# Mutating a nanobody against a STAS/SEC14 domain protein

The starting design was a 115-residue nanobody (VHH) with no reliably modelled position on its target, a STAS/SEC14 domain-containing protein from Actinomycetota. Every structure and outcome here reflects a prediction model's picture of the interface, and none was measured in a laboratory.

Target sequence: MRCEWLEENGLRFLCVDYRGGLSKDEMLTLLEQQVGEVEAAGHGARVLILVDPNDRPHPDFLDAVKHAYRERMDPAGAKVAFVGVSGIGRSVVRGLQLMAGGLGALAFPARDKALEYLAR

Starting nanobody: QVQLQESGGGLVQPGGSLRLSCAASGSISSILTMGWYRQPPGKQREWVATISSGGSAKYADSVKGRFAISRDNAKNTVYLQMNDLKPEDTAVYYCNALLVRGVSWGQGTQVTVSS

In silico complex, binder last:
């Protein structure tokens, strides 16, 4: 499953897997599923997002991500960690962080560091 | 801008079926996905299903196997076929459309599942 709730070491989090060469349409439907799960959880969801470092997502998807974060993820108090970000993707994640005016989304080199952040 | 109009809600007994429709008008070429949310009485709105313009569909776990989303591109309409309805499916159902720079929402249609 590309979008599922997991629990590790007492941390419950939503794991969303964008890896594997998804099309624009597949990424957009996964994004809406992700946001819907975060909203249904109420406030304070912890979200782990897995991406391929070599992916170059369509600009429409990137714009949709920015809007979803500002209008839906951040108001729901979501705390988001990315794994697999490189190059242009780092600029996107930094933009998400700055858009919220604080620490709502960060990129990490490994899953264990991402989960340490989400547990804080 | 995109305008959305839902229809097809109503009162149904448990185990029954309903088909919701959502017709889109306006700048329909800007729509990236369409989908359904629902708001049960006294609860927060929750995601139900989404379909992309290319036909890729996703469902909430609570409705998988019972609900099916589809689209008719000629009519700019998406449908939600709801089968084996349960009392917990009682909600106002909202259609949405994801745009590049926003989301458009319908006015909602009431679905009530009751004996």
């Amino acid at each position: 499953m590309r979008c599922e709730w997991l629990e590790e070491n007492g941390l419950r989090f939503l794991c969303v897997d964008y890896r594997g060469g998804l099309s624009k349409d597949e990424m957009l439907t996964l994004l809406e599923q992700q946001v819907g799960e975060v909203e249904a959880a109420g406030h304070g969801a912890r979200v782990l997002i897995l991406v391929d470092p070599n992916d170059r997502p369509h600009p429409d998807f990137l714009d949709a991500v920015k809007h979803a974060y500002r209008e839906r993820m951040d108001p729901a108090g979501a705390k988001v960690a990315f794994v697999g970000v490189s190059g242009i993707g780092r600029s996107v994640v930094r933009g998400l962080q700055l858009m919220a005016g604080g620490l709502g989304a960060l990129a990490f080199p490994a899953r264990d560091k991402a989960l340490e952040y989400l547990a804080r | 801008q995109v305008q959305l109009q839902e229809s097809g809600g109503g009162l149904v007994q448990p185990g029954g079926s309903l088909r919701l429709s959502c017709a889109a008008s306006g700048s329909i070429s800007s729509i990236l996905t369409m989908g359904w949310y629902r708001q049960p009485p006294g609860k927060q709105r929750e995601w139900v299903a989404t379909i992309s313009s290319g036909g890729s569909a996703k469902y909430a776990d609570s409705v998988k196997g019972r609900f099916a989303i589809s689209r008719d591109n000629a009519k700019n309409t998406v449908y939600l076929q709801m089968n084996d309805l349960k009392p917990e499916d009682t909600a106002v159902y909202y259609c949405n459309a994801l745009l590049v720079r926003g989301v458009s929402w319908g006015q909602g249609t009431q679905v009530t599942v009751s004996s």

Each design was made from, and compared with, the best one so far, called the template. All mutations were in the binder, whose antigen-binding loops are CDR1, CDR2 and CDR3. Residues are numbered sequentially along each chain, not by an antibody scheme.

## Design 1: Thr33→Tyr

Thr33, in CDR1, had no assignable partner while the template lacked a pose. Thr33→Tyr left the binder's predicted hold on the target looser. The model could not place this design either, so no contact explained the loss.

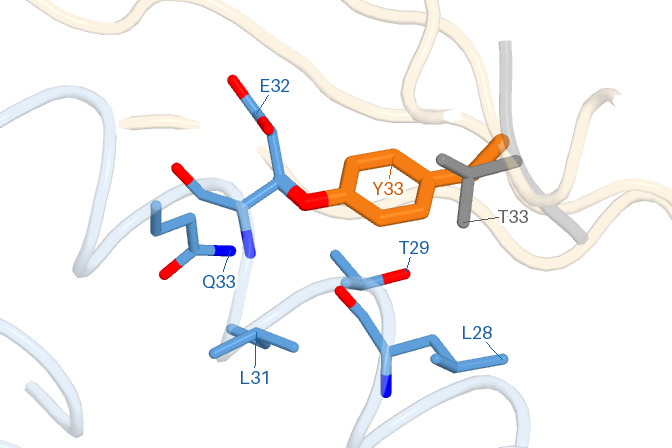
Thr33→Tyr near target Leu28, Thr29 and Glu32, with the old side chain gray, the new one orange and target residues blue. Each close-up shows one of several predicted models, with close polar atoms joined by dashes; the discussion ignores those that don't recur across predictions.

## Design 2: Leu32→Phe

Neighbouring Leu32 also had no known contacts. Introducing Leu32→Phe was predicted to lower binding. Trading a branched side chain for an aromatic ring produced no dependable pose.

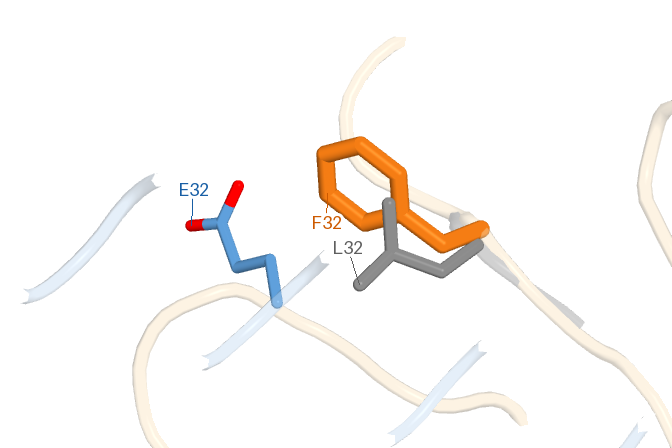
Leu32→Phe near target Glu32, with the old binder laid onto the new pose.

## Design 3: Leu32→Ile, Leu98→Phe and Gly102→Ser

These mutations altered two hydrophobic residues, in CDR1 and CDR3, and a flexible CDR3 glycine, none with an established partner. Afterwards, the binder was expected to bind more loosely. Its position stayed uncertain, and no single mutation could be blamed.

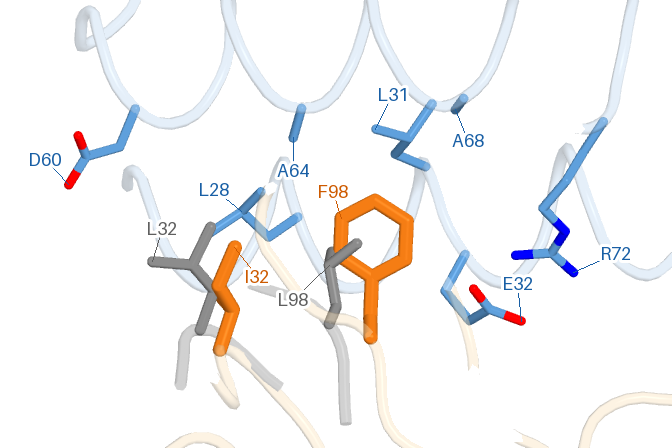
Leu32→Ile and Leu98→Phe near target Leu28, Leu31, Glu32 and Ala64.

## Design 4: Ser53→Phe, Gly54→Glu and Gly102→Asp

Here small residues without defined contacts gave way to a ring and an acid in CDR2 and another acid in CDR3. According to the structural model, the combination decreased binding. No pose emerged, though the added charge or the loss of flexible glycines may have mattered.

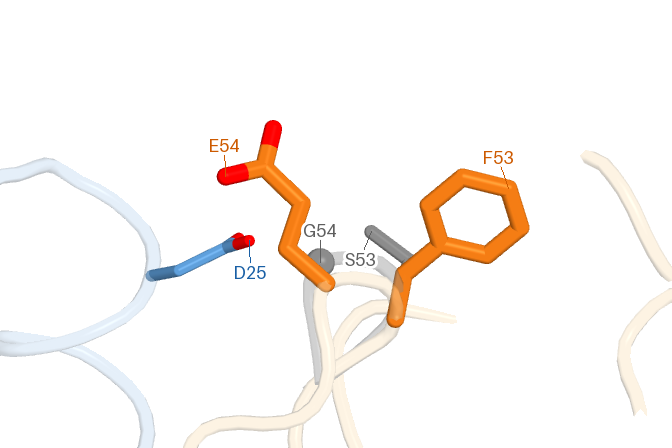
Ser53→Phe and Gly54→Glu near target Asp25.

## Design 5: Val103→Gln

Val103, late in CDR3, had no identifiable partner. Val103→Gln loosened the predicted hold. Glutamine is longer and polar, but with the binder still unplaced, the cause was unclear.

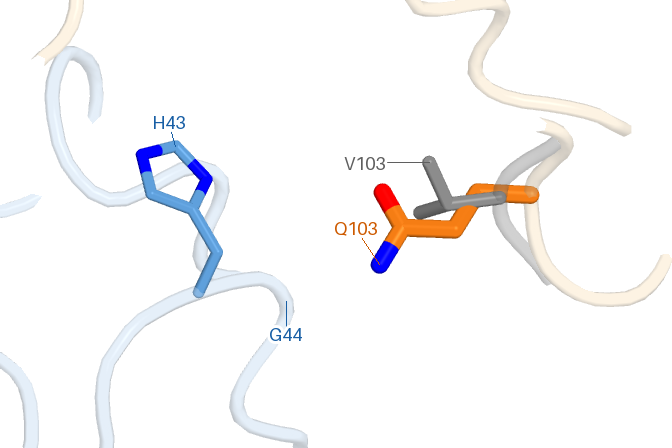
Val103→Gln near target His43 and Gly44, with the old binder laid onto the new pose.

## Design 6: Asn96→Asp

Asn96, at the base of CDR3, likewise lacked known contacts. Introducing Asn96→Asp was computed to lower binding, again without a settled pose. Aspartate keeps asparagine's shape but swaps a hydrogen-bond donor for a negative charge, suggesting that chemistry mattered more than size.

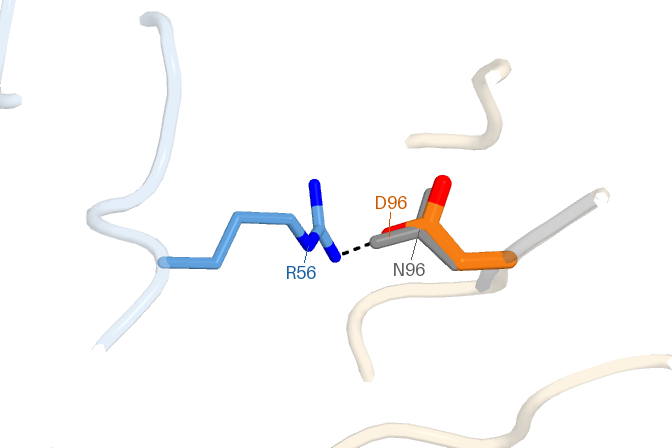
Asn96→Asp near target Arg56, with the old binder laid onto the new pose.

## Design 7: Val103→Pro

This design returned to Val103, still without a partner in CDR3. After Val103→Pro, the binder was predicted to bind more loosely. Proline's rigid backbone may have suited the loop poorly, but there was no reliable interface to confirm this.

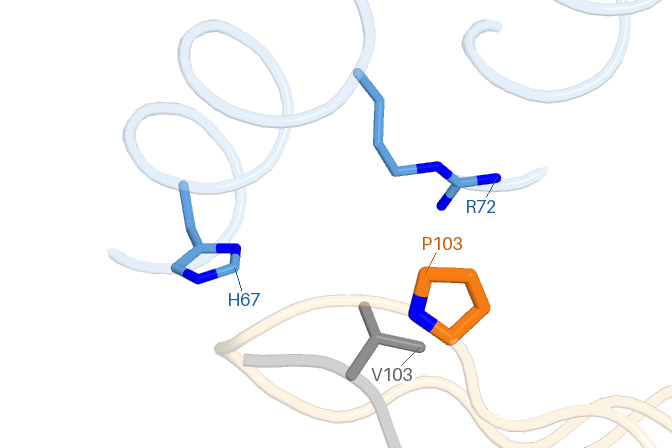
Val103→Pro near target His67 and Arg72.

## Design 8: Val100→Arg

Val100, in the middle of CDR3, had no assigned contact. According to the model, Val100→Arg left binding about the same. The arginine formed a salt bridge with target Asp60, but exposed ion pairs compete with water, which may explain the lack of gain. The mutation was not kept.

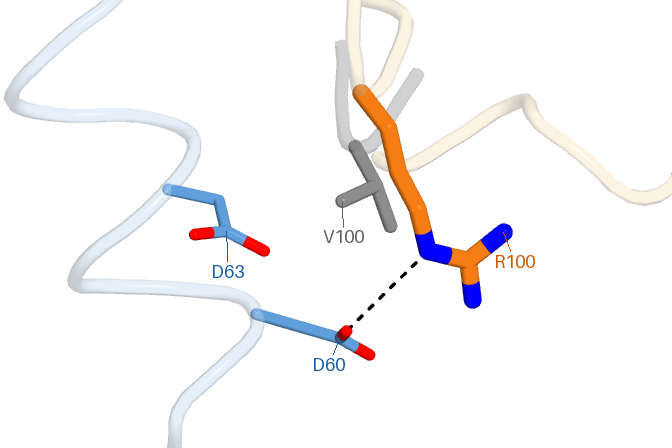
Val100→Arg near target Asp60 and Asp63.

## Design 9: Ile51→Pro

Ile51, at the start of CDR2, had no known target contact. Ile51→Pro left the predicted hold looser, with the binder's placement unresolved. This position usually lies in a β-strand, which proline may have disturbed.

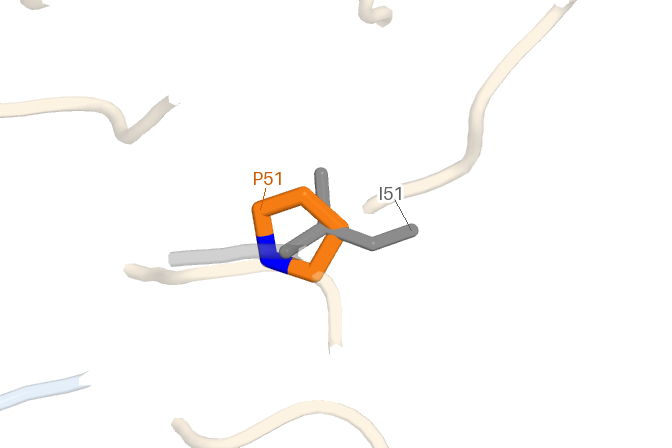
Ile51→Pro, with the old binder laid onto the new pose and no target residue close enough to draw.

## Design 10: Val103→Thr

The template was still the starting design, with no defined partner for Val103 in CDR3. Introducing Val103→Thr was predicted to raise binding greatly, and this design became the template.

The binder now had a defined pose against the target's helices, with Thr103 just grazing target Arg72. Threonine keeps valine's compact, branched shape and adds a hydroxyl, a pairing that neither glutamine nor proline offered. That plausibly suited an arginine neighbour, although so light a contact did not fully explain the gain.

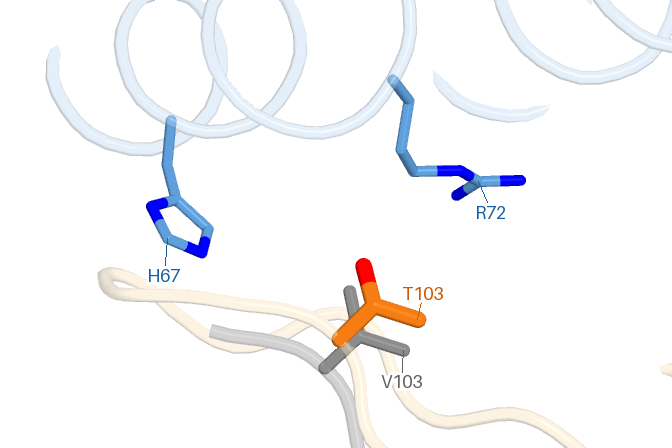
Val103→Thr near target His67 and Arg72.

## Design 11: Leu32→Arg, Lys58→Arg and Asn96→Tyr

In the new template, binder Leu32 packed against target Leu28 and Asp60, and Lys58, in CDR2, lay against target Thr29 and Leu30. Binder Asn96 hydrogen-bonded to target Glu32. After the three mutations, the binder was expected to bind far more loosely.

The defined pose disappeared. A charge in place of a packing leucine, or a bulky ring in place of a small donor, could have been responsible, but the effects were not separable.

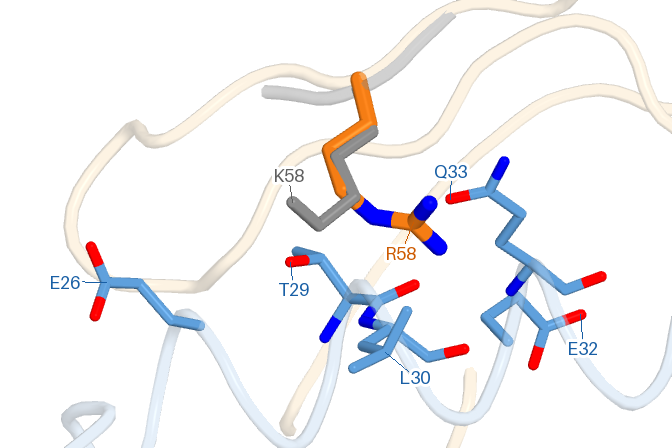
Lys58→Arg near target Glu26, Thr29 and Leu30, with the variant laid onto the earlier design's pose.

## Design 12: Leu32→Val, Leu98→Ser and Leu99→Val

Binder Leu32 rested on target Leu28 and Asp60. In CDR3, Leu98 brushed target Leu28, Leu31 and Glu32, while Leu99 only skimmed target Ala64. According to the model, shortening all three decreased binding sharply.

The binder could no longer be placed. Together, the mutations probably removed too much hydrophobic surface facing the target's helices.

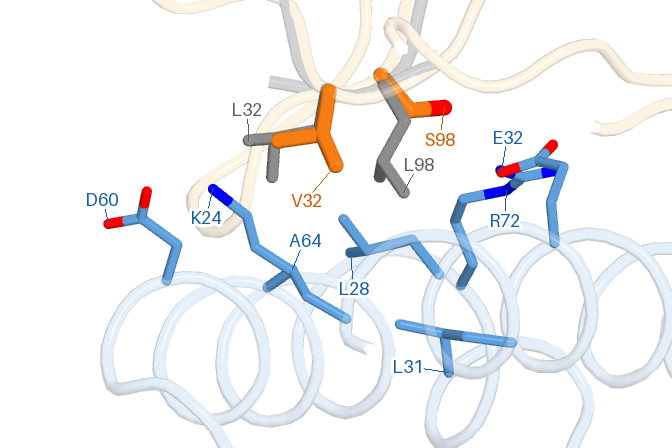
Leu32→Val and Leu98→Ser near target Leu28, Leu31 and Asp60, with the variant laid onto the earlier design's pose.

## Design 13: Gly102→Asp

Gly102, in CDR3, made only glancing contact with target His67. Gly102→Asp left the predicted hold far looser, and the pose was lost.

Glycine permits backbone angles that other residues resist, and it leaves room at close quarters. The loop may have needed either property, consistent with designs 3 and 4, where serine or aspartate came with other mutations.

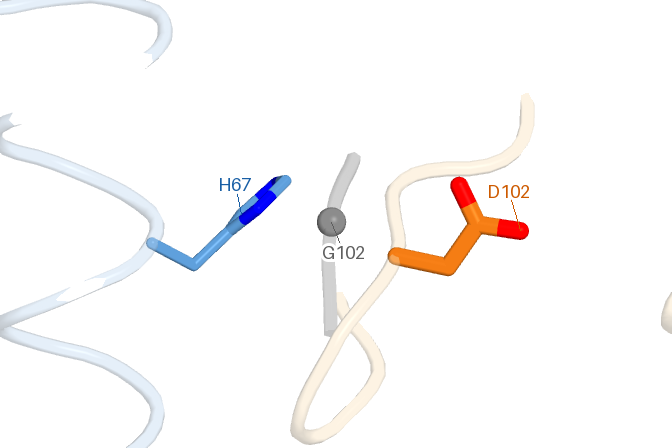
Gly102→Asp near target His67.

## Design 14: Ser52→Ala

Ser52, in CDR2, both hydrogen-bonded to and packed against target Asp25. Introducing Ser52→Ala was predicted to raise binding, and the new template carried it alongside Thr103.

Alanine kept the packing but lost the hydrogen bond, and framework Trp47 lost contact with target Gly36. These changes did not explain the improvement. Possibly the serine's bond had not repaid the cost of stripping water from its hydroxyl.

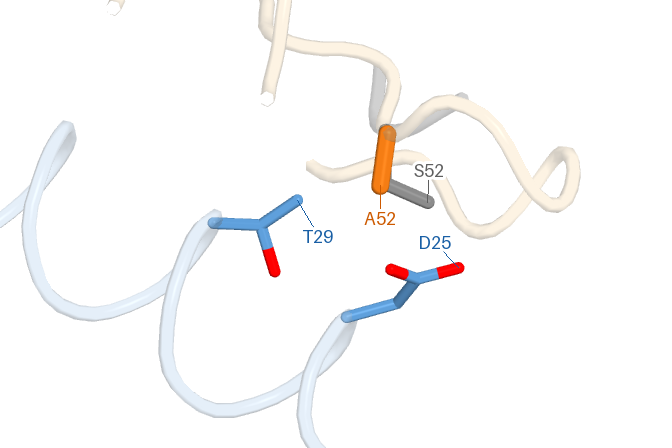
Ser52→Ala near target Asp25 and Thr29.

## Design 15: Thr50→Val, Lys58→Pro and Asn96→Asp

In CDR2, Thr50 packed against target Thr29 and Glu32, and Lys58 against target Thr29 and Leu30. Binder Asn96 still hydrogen-bonded to target Glu32. After these mutations, the binder was predicted to bind much more loosely.

Val50 kept threonine's contacts, Pro58 reached only target Thr29, and Asp96 put a negative charge beside target Glu32, which binder Tyr37 no longer packed against. Gains by binder Trp47, Ser56 and Leu98 did not compensate. Charge repulsion was a likely cause, since Asn96→Asp alone had also fared worse, though the proline may have contributed.

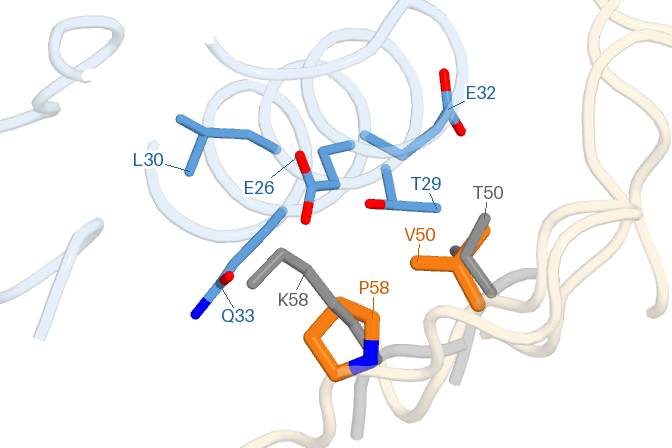
Thr50→Val and Lys58→Pro near target Thr29, Leu30 and Glu32.

## Design 16: Thr50→Ile, Leu98→Met and Leu99→Ile

Binder Thr50 lay against target Thr29 and Glu32. In this template, Leu98 packed on target Ala64, which Leu99 touched only faintly. According to the model, the three mutations increased binding, and all were kept.

Ile50 extended its packing to target Gln33, Met98 settled against target Leu31 and Glu32, and Ile99 made no consistent contact. Binder Thr33, Gln44 and Trp47 gained contacts with target Thr29, Gly42 and Gly36, respectively, while binder Leu32 left target Asp60 and Lys58 left target Leu30. Fuller hydrophobic packing along one helix may have helped, but no mutation could be credited alone.

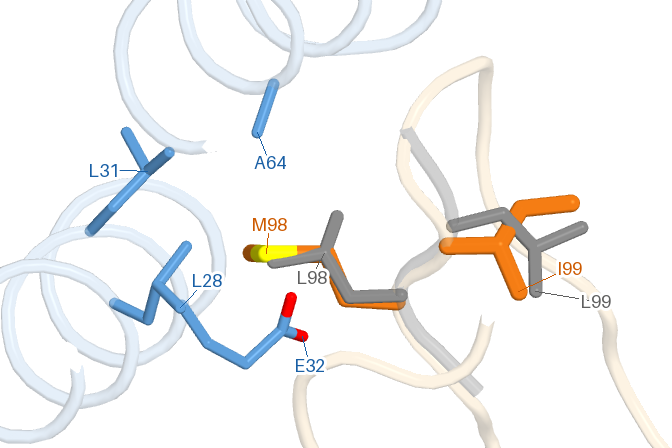
Leu98→Met and Leu99→Ile near target Leu28, Leu31, Glu32 and Ala64.

## The final design

Design 16 was the best overall, with a confidently modelled interface and far better predicted binding than the start. It carried Thr50→Ile, Ser52→Ala, Leu98→Met, Leu99→Ile and Val103→Thr.

Final nanobody: QVQLQESGGGLVQPGGSLRLSCAASGSISSILTMGWYRQPPGKQREWVAIIASGGSAKYADSVKGRFAISRDNAKNTVYLQMNDLKPEDTAVYYCNAMIVRGTSWGQGTQVTVSS

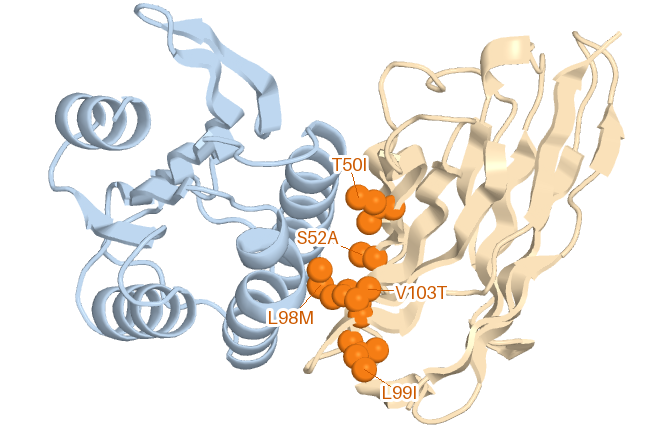
The final complex, with the target pale blue, the binder pale orange and side chains that differ from the start as orange spheres.

## What this target wants from a binder

The predictions favored close packing along the target helix from Asp25 to Ala40. Hydrophobic binder residues Leu32, Ile50 and Met98, together with Thr33 and Lys58, covered the stretch from target Leu28 to Gln33. At target Asp25, a small Ala52 was preferred to serine, while the backbone of binder Gly54 supplied a hydrogen bond. The framework contributed too: Trp47 packed along the helix and hydrogen-bonded to target Glu37, and Gln44 rested on target Ala40 and Gly42.

Neutral polar groups met key charges, with binder Asn96 and Tyr37 hydrogen-bonding to target Glu32, and Tyr37 and Thr103 to target Arg72. Binder Val100 lay against target Asp60 and Asp63, and Arg101 against target His67. The clearest preferences were for a compact, hydroxyl-bearing threonine at 103 and for glycine at 102.

The predictions disfavored aspartate at binder positions 96 and 102, glutamine or proline at 103, proline at 51, and shrinking the leucines at 32, 98 and 99 together. Aromatic rings at 32 or 33 also fared worse, though only in designs without a defined pose, and a salt bridge from position 100 brought no clear benefit.